The target was a JAB domain-containing protein from Brevibacillus, possibly a single domain of it.

Target sequence: MFPDLLGEPFGFKHTKTCLDRKVAKRLLAEAKETFPLEYSALLVGHKASITGHIPMPSAHHTTDAFRWDGSAFFQALQIIRQRELQWLGVLHSHPTAPPVPSAADHRGWHYPQLGYWILGLAGDDPELRLYQWEGGSFLERTFQLYDSPLL

Starting minibinder sequence: SIQEIIYEQLAPLLNEEQKKRAKAIAEKSKSLKDFAEKMMDELSKIDFSSREERSVLGKEGILEILEKMKKLN

The two are predicted to dock like this:
């Protein structure tokens, strides 16, 4: 039996959203490597635990700031299914803006059950925040970083 | 399903009648190729000139996905 491809990380009352520290480090490194351009990735795992990510390149032919390459997105969904993972959220970097959802973030979001993660790069230290779309707006949520086994 | 995920990207571009038909295609399709063929036919009937709000893929990204699905064996 395969799990549902589209996950619900906030649907577990007694479980906090968790992000593997190794994944967080890779996301930061890749976001810095993409600076000053926006970085995006899909976050994957099981239930409320993010165990991996898939980088999501921007659509090359558009000027919209938060637009994904369609082929890459389709390929990512196939990978998530093949690996029997769930899609749990997205991460979007803000190279110069604060880690708060912008109008563009609101305009582009269609999966309210997923976590919306923003990585701010503007300050001296990177800042990661988690949001959930609820009732027509993004509400900030807490999360934990954890250390997975050496796998 | 992948079909239902793609439907959610299309939905903001569609009116209520179009949403009903597109959702049925996503729910009932037997393969990604079947989904893409039927969805492309539905989209050929629609003028999208100013309806690309609320989509991380946009019309162009969605069409790119559907074209790749049509080419599956």
């Amino acid at each position: 039996m395969f799990p549902d491809l589209l996950g619900e990380p906030f649907g577990f009352k007694h479980t906090k959203t968790c992000l593997d520290r190794k994944v967080a480090k890779r996301l930061l490194a890749e976001a810095k490597e993409t600076f000053p351009l926006e970085y995006s990735a899909l976050l994957v795992g099981h239930k409320a635990s993010i165990t991996g990510h898939i980088p999501m390149p921007s659509a090359h032919h558009t000027t919209d700031a938060f637009r994904w390459d369609g082929s890459a997105f389709f390929q990512a969904l196939q990978i998530i299914r093949q690996r029997e993972l769930q899609w749990l959220g997205v991460l979007h970097s803000h190279p110069t803006a604060p880690p708060v959802p912008s109008a563009a973030d609101h305009r582009g979001w269609h999966y309210p059950q997923l976590g919306y993660w923003i990585l701010g790069l503007a300050g001296d230290d990177p800042e990661l925040r988690l949001y959930q779309w609820e009732g027509g707006s993004f509400l900030e949520r807490t999360f934990q970083l954890y250390d997975s086994p050496l796998l | 399903s992948i079909q239902e995920i793609i439907y959610e990207q299309l939905a903001p571009l569609l009116n209520e009648e179009q949403k009903k038909r597109a959702k049925a295609i996503a729910e009932k399709s037997k393969s990604l190729k079947d989904f893409a063929e039927k969805m492309m036919d539905e989209l050929s009937k629609i003028d999208f000139s100013s309806r690309e709000e609320r989509s991380v893929l946009g019309k162009e990204g969605i069409l790119e996905i559907l074209e790749k699905m049509k080419k599956l064996n």

All structures, and all judgments of whether a swap strengthened, weakened or preserved binding, were computed rather than measured.

The first candidate combined I5V and E64T. In binder helix 1, Ile5 lay against target Leu5, Leu6, Phe73, Leu77, Trp87 and Tyr111. In helix 4, Glu64 touched target Gly70 and hydrogen-bonded to Ser71, close to the like-charged Asp69. This variant was expected to bind more strongly than the starting design and became the template, the design on which further swaps were made. Val5 kept the hydrophobic contacts except Tyr111, while Thr64 only grazed Gly70 and Ser71. Relief of charge repulsion may have helped, although neither swap was tested alone.

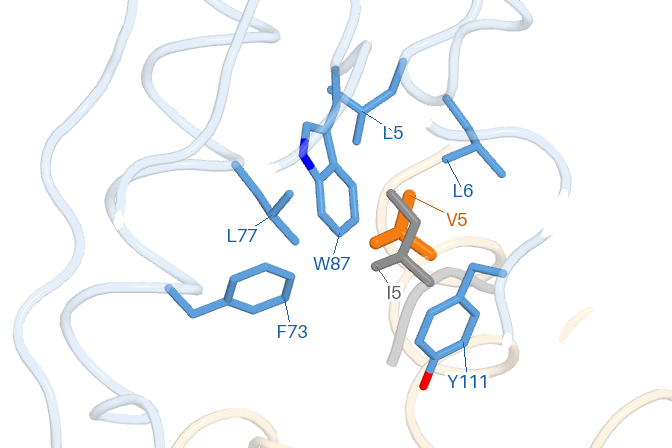
I5V among target Leu5, Leu6, Phe73, Leu77, Trp87 and Tyr111, with the old side chain gray, the new one orange and target residues blue. Throughout, dashed lines are the polar contacts of just the one model drawn; only those that persist from model to model count as bonds in the text.

L57R replaced a binder loop leucine that rested on target Trp68 and Phe73. The prediction was a large regression from the template, and no reliable pose emerged. A charged side chain probably suited this aromatic surface poorly.

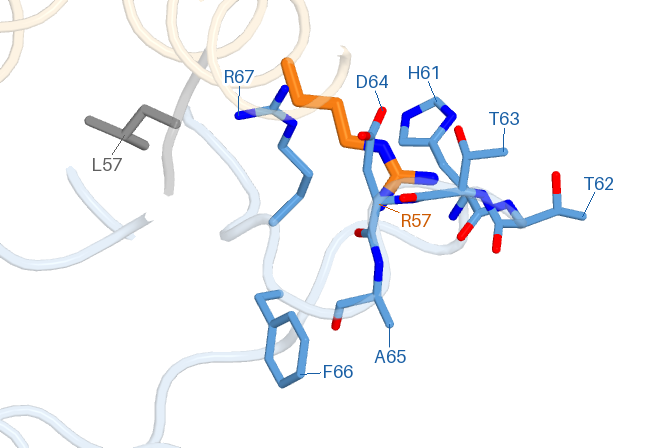
L57R overlaid on the template's pose, near target Asp64, Phe66 and Arg67.

E60L altered a glutamate in binder helix 4 that had no consistent target contact. With it installed, the binder was predicted to be far inferior and could not be placed with confidence. The contacts did not explain the loss.

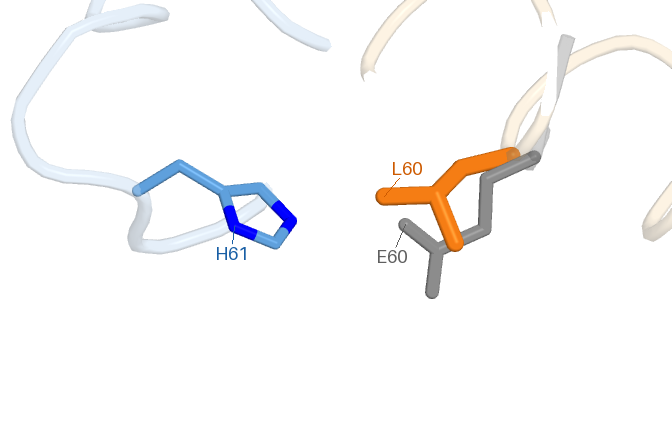
E60L overlaid on the template's pose, near target His61.

Q9Y changed Gln9 in binder helix 1, which lay against target Phe73 and hydrogen-bonded to Tyr111. After the swap, computed affinity was much lower. Tyr9 met target Leu5 and Leu77 instead, binder Val5 lost Phe73 and Leu77, and a salt bridge from binder Glu52 to target Arg67 disappeared. The ring apparently competed with Val5 for space while giving up the glutamine's hydrogen bond.

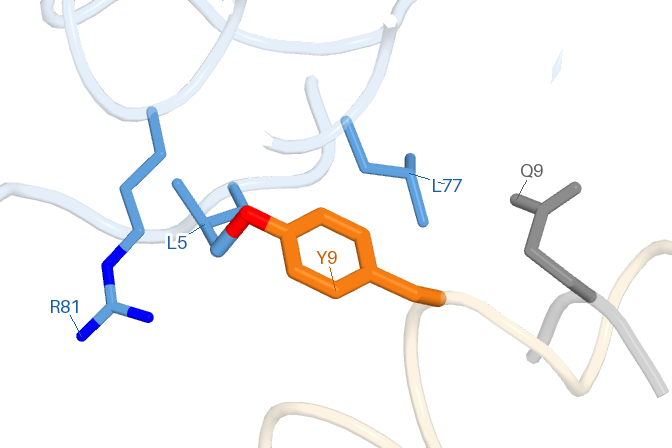
Q9Y with target Leu5, Leu77 and Arg81, the old binder overlaid on the new pose.

S1V replaced the binder's N-terminal serine, which only brushed target Leu5. Swapping in valine left a much weaker predicted binder with no dependable pose. So light a contact offered no explanation, though serine often caps the start of a helix, which valine does poorly.

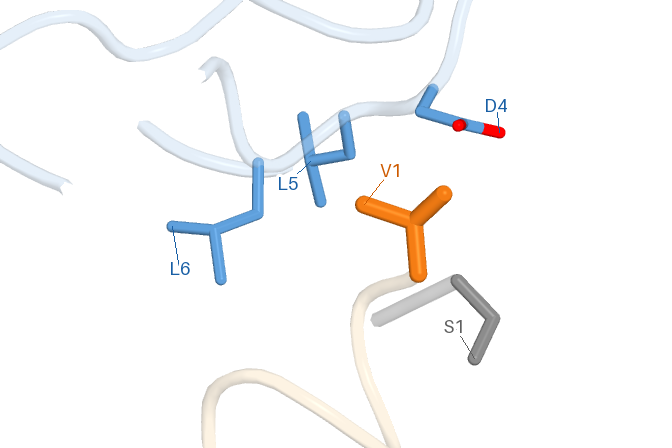
S1V overlaid on the template's pose, near target Asp4, Leu5 and Leu6.

V56M and L57M were made together in the binder loop. Val56 touched target Trp68 and Gly108 and paired its backbone with that of Trp68, while Leu57 lay on Trp68 and Phe73. Binding was expected to be far weaker than the template's, and the pose was uncertain. Both swaps kept hydrophobic character, suggesting that shape also mattered at one or both positions.

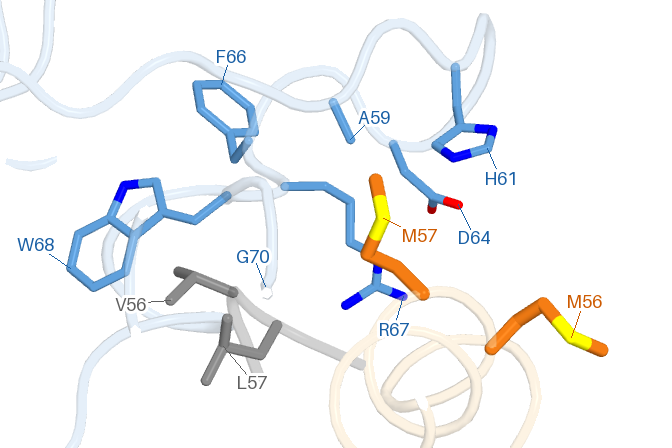
V56M and L57M overlaid on the template's pose, near target Phe66, Arg67 and Trp68.

I2V shortened a side chain in binder helix 1 that reached target Phe74, Leu77, Gln78 and Arg81. This candidate was a predicted step back from the template. Val2 retained only Arg81, and a new hydrogen bond from binder Lys68 to target Ser71 did not compensate. Valine was probably too short to cover the hydrophobic surface.

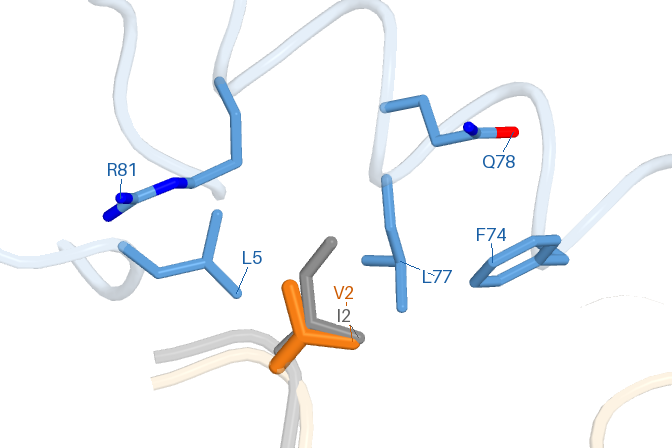
I2V with target Leu5, Phe74, Leu77, Gln78 and Arg81.

Another candidate joined V5P, R54K and M69I. Binder Val5 occupied the target patch around Phe73, Leu77 and Trp87, loop residue Arg54 skimmed Arg107, Gly108 and His110, and Met69 in helix 4 lay on Phe74. With these installed, the binder was modelled as far inferior, without a trustworthy pose. Proline could have distorted helix 1, but its effect was not separated from the others.

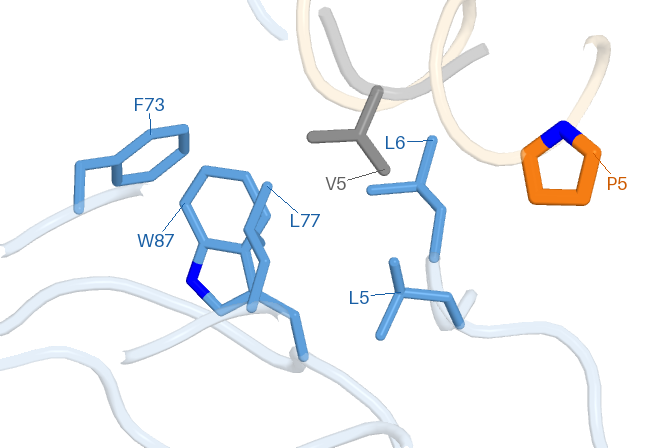
V5P overlaid on the template's pose, among target Leu5, Leu6, Phe73, Leu77 and Trp87.

S1A was paired with K68Y. Binder Ser1 grazed target Leu5, and Lys68 in helix 4 lay across Ser71 and Phe74. After these swaps, predicted affinity was lower. Ala1 still grazed Leu5, while Tyr68 kept Phe74 but lost Ser71. Either that lost contact or the removal of a possible helix cap could have contributed.

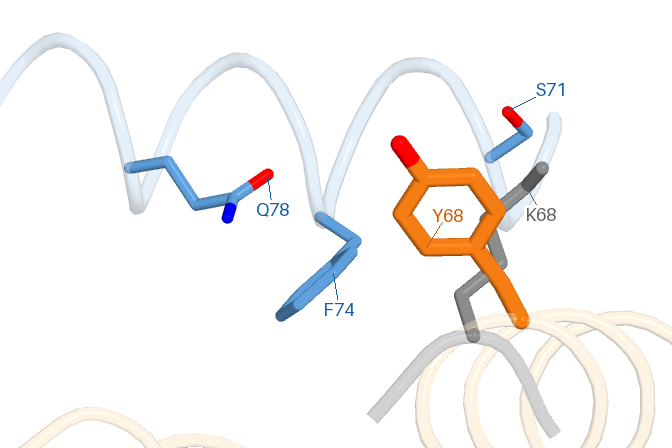
K68Y with target Ser71, Phe74 and Gln78.

V5N, R54M and E60I changed, respectively, the binder valine on the target's Phe73 and Trp87 patch, the arginine skimming target Arg107 and His110, and a glutamate without stable contacts. Together they left a much weaker predicted binder that could not be positioned reliably. A polar amide probably suited the hydrophobic patch poorly, but E60L had already shown that a nonpolar residue at position 60 could be costly alone.

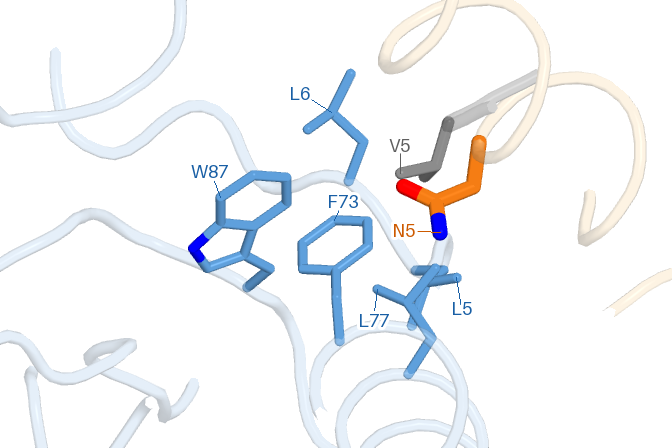
V5N overlaid on the template's pose, among target Leu5, Leu6, Phe73, Leu77 and Trp87.

S55T added a methyl group to a binder loop serine in marginal contact with target Arg67. This variant was expected to bind more strongly and became the template. Thr55 lightly touched both Arg67 and His110, while binder Val5 lost target Trp87. These changes hardly accounted for the gain, but a β-branched residue may have steadied the loop in an extended conformation.

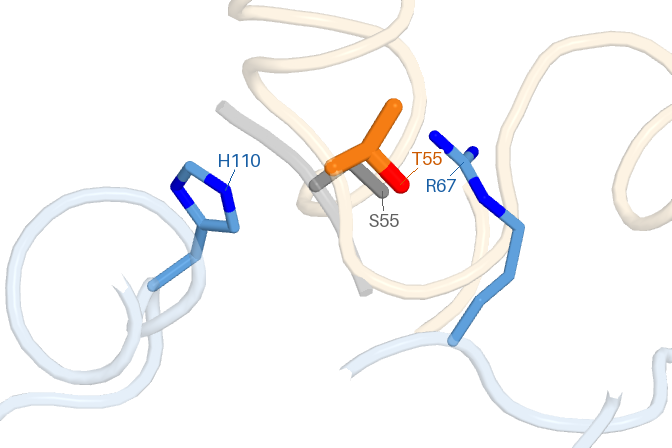
S55T with target Arg67 and His110.

V5W enlarged binder Val5, which now lay against target Leu6, Phe73, Leu77 and Tyr111. The prediction was essentially no change from the template, which was retained. The pose shifted, placing Trp5 against target Phe73, Trp87 and Tyr111, while binder Ile2 traded Phe74 and Gln78 for Trp87. The patch evidently accepted a large ring, with gains and losses seeming to cancel.

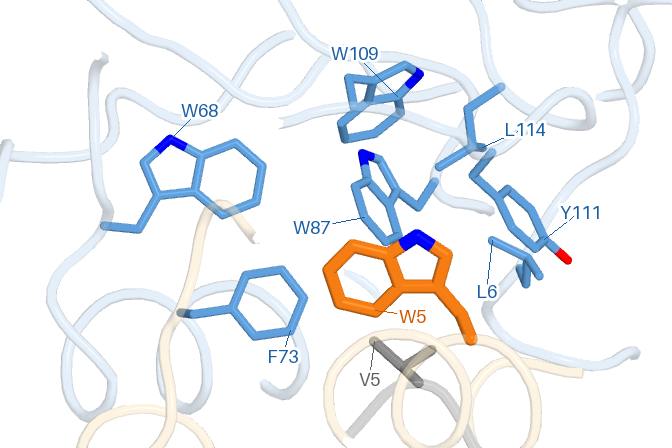
V5W among target Leu6, Trp68, Phe73, Trp87, Trp109 and Tyr111.

I2F was combined with K59T. Binder Ile2 contacted target Phe74, Leu77 and Gln78, and Lys59 in helix 4 just reached Arg67. With both installed, the binder was predicted to be far inferior, and its placement was unresolved. Phenylalanine may have been too bulky, although K59T could also have been responsible.

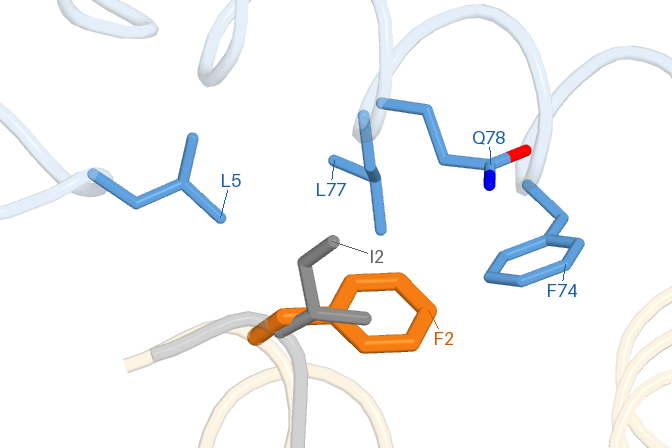
I2F overlaid on the template's pose, near target Leu5, Phe74, Leu77 and Gln78.

E53D shortened a binder loop glutamate at the fringe of target Arg67 and Arg107. After the swap, computed affinity was lower. Asp53 still grazed both arginines, and now Gly108 too. Binder Val5 regained target Trp87, but Val56 lost Phe66. Since the charge was unchanged, reach or loop geometry was the likelier cause.

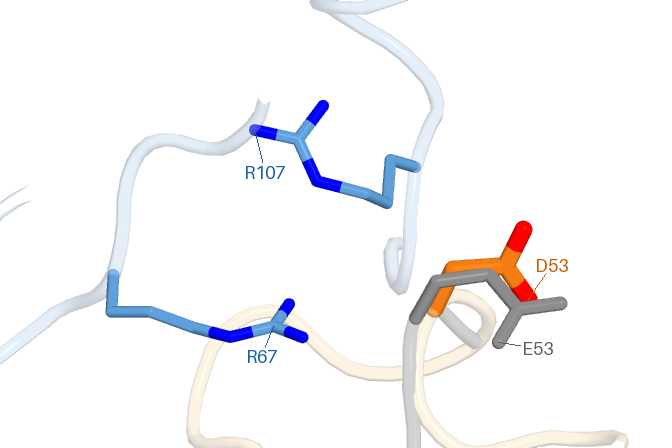
E53D with target Arg67 and Arg107.

E8Q, Q18E and L63E formed one candidate. Glu8 in binder helix 1 rested on target Tyr111, whereas Gln18 in helix 2 and Leu63 in helix 4 had no persistent target contact. These swaps gave a stronger predicted binder, which became the template. Gln8 only brushed target His110 and Tyr111, and neither new glutamate engaged the target. The pose shifted: binder Ile2 left Phe74 and Gln78 for Leu6 and Trp87, Val5 lost Leu6, and Glu4 gained a hydrogen bond to Tyr111. The reseating of helix 1 may have helped, but no single swap could be credited.

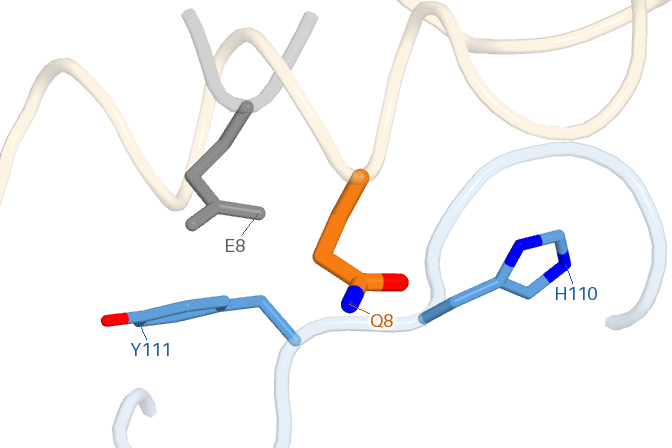
E8Q with target His110 and Tyr111.

Q9R, L57K and I65S were introduced together. Binder Gln9 hydrogen-bonded to the backbone of target Gly108, Leu57 covered Trp68 and Phe73, and Ile65 in helix 4 lay on Gly70 and Phe73. Binding was expected to be far weaker than the template's. In a shifted pose, Lys57 had no lasting contact, Arg9 moved onto Trp68 and Phe73, and Ser65 kept only Gly70, bonding to its backbone. As with L57R, replacing nonpolar cover on these rings with charge was a plausible cause.

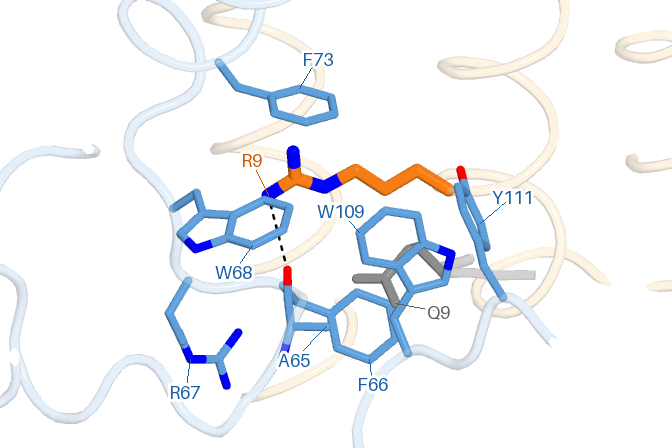
Q9R near target Phe66, Trp68, Phe73, Trp109 and Tyr111.

L32S replaced a leucine in binder helix 3 that touched target Phe2. The result was a predicted regression from the template. Ser32 made no regular target contact and the pose shifted, with binder Ile2 losing Leu6 and Trp87 and Glu4 losing its bond to Tyr111. The leucine may have helped hold the binder's orientation.

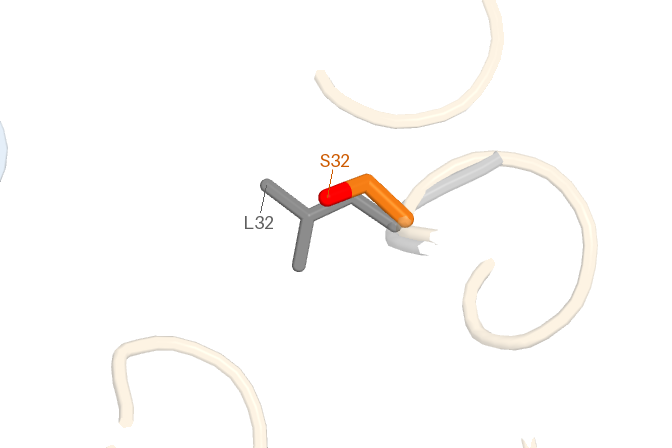
L32S with the old binder overlaid on the new pose, and no target residue near enough to be drawn.

V5F accompanied I65N. Binder Val5 sat against target Trp87 and Tyr111, and Ile65 against Gly70 and Phe73. With both installed, the binder was modelled as far inferior. It adopted a different pose, with Phe5 against target Phe66, Trp68, Trp109 and Tyr111 and Asn65 merely brushing Gln75. Because tryptophan had been tolerated at position 5, loss of the hydrophobic Ile65 was the more likely cause, though this was not isolated.

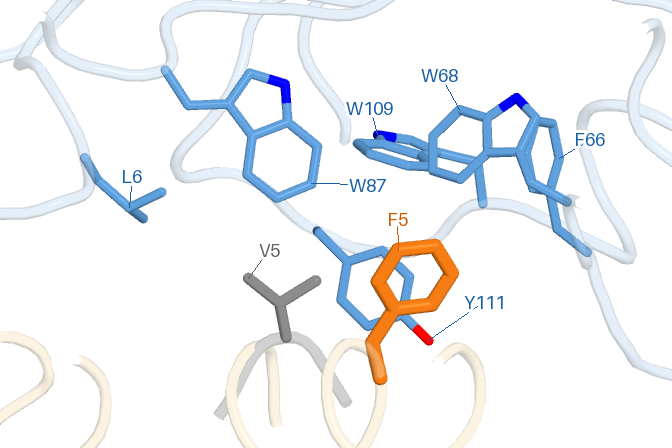
V5F among target Leu6, Phe66, Trp68, Trp87, Trp109 and Tyr111.

R54N was paired with G61R. Binder Arg54 now formed a salt bridge with target Asp64, close to the like-charged Arg107, and Gly61 in helix 4 just touched Gly70. After these swaps, predicted affinity was much lower and no credible pose was found. Asparagine could not keep the salt bridge, and arginine at position 61 may have crowded the interface.

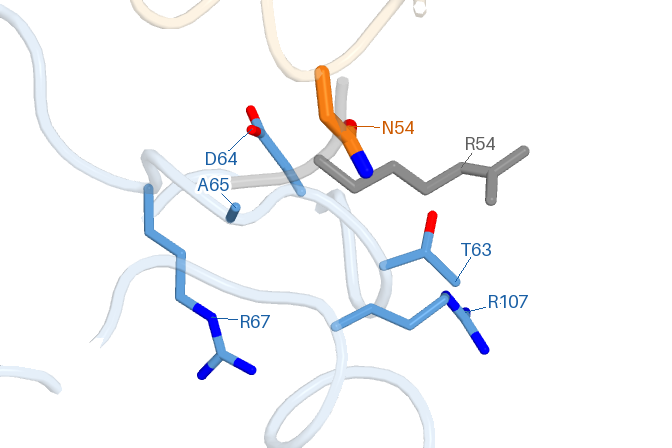
R54N overlaid on the template's pose, near target Asp64, Arg67 and Arg107.

The best design carried I5V, E8Q, Q18E, S55T, L63E and E64T. It was predicted to bind far better than the starting design, with a confidently modelled interface.

Final sequence: SIQEVIYQQLAPLLNEEEKKRAKAIAEKSKSLKDFAEKMMDELSKIDFSSREERTVLGKEGIETILEKMKKLN

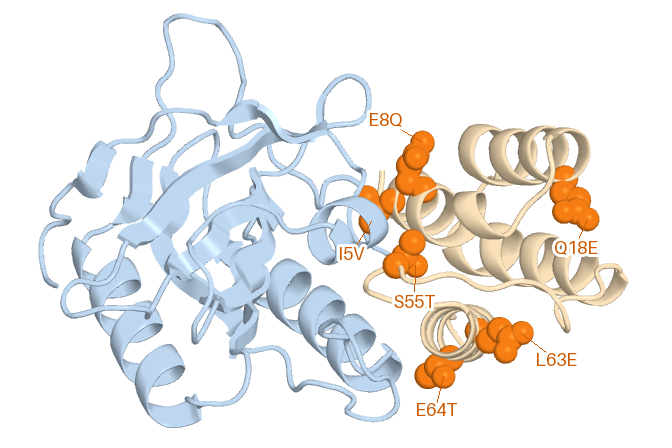
The final complex, with the target pale blue, the binder pale orange and side chains differing from the start as orange spheres.

Overall, the predictions favored aliphatic side chains over the target's aromatic surface: binder Ile2 and Val5 around Trp87, Val56 and Leu57 on Trp68, Leu57 and Ile65 on Phe73, Met69 and Leu72 on Phe74, and Leu32 on Phe2. Position 2 preferred isoleucine to valine, whereas position 5 also accepted tryptophan without gain.

Polar contacts completed the favored interface. The backbones of binder Thr55 and Val56 bonded to target Arg67, Trp68 and Gly108, Glu53 and Arg54 formed salt bridges with Arg67 and Asp64, and Glu4 and Gln9 hydrogen-bonded to Tyr111 and Gly108. Threonine was preferred to serine at position 55, and an uncharged residue at 64 appeared to suit the neighborhood of target Asp69.

The predictions disfavored charge at binder position 57, tyrosine at 9, serine at 32, aspartate at 53 and, on evidence from combined swaps only, polar residues at 65. They also favored keeping Ser1 and Glu60, where nonpolar replacements were costly despite little or no contact with the target.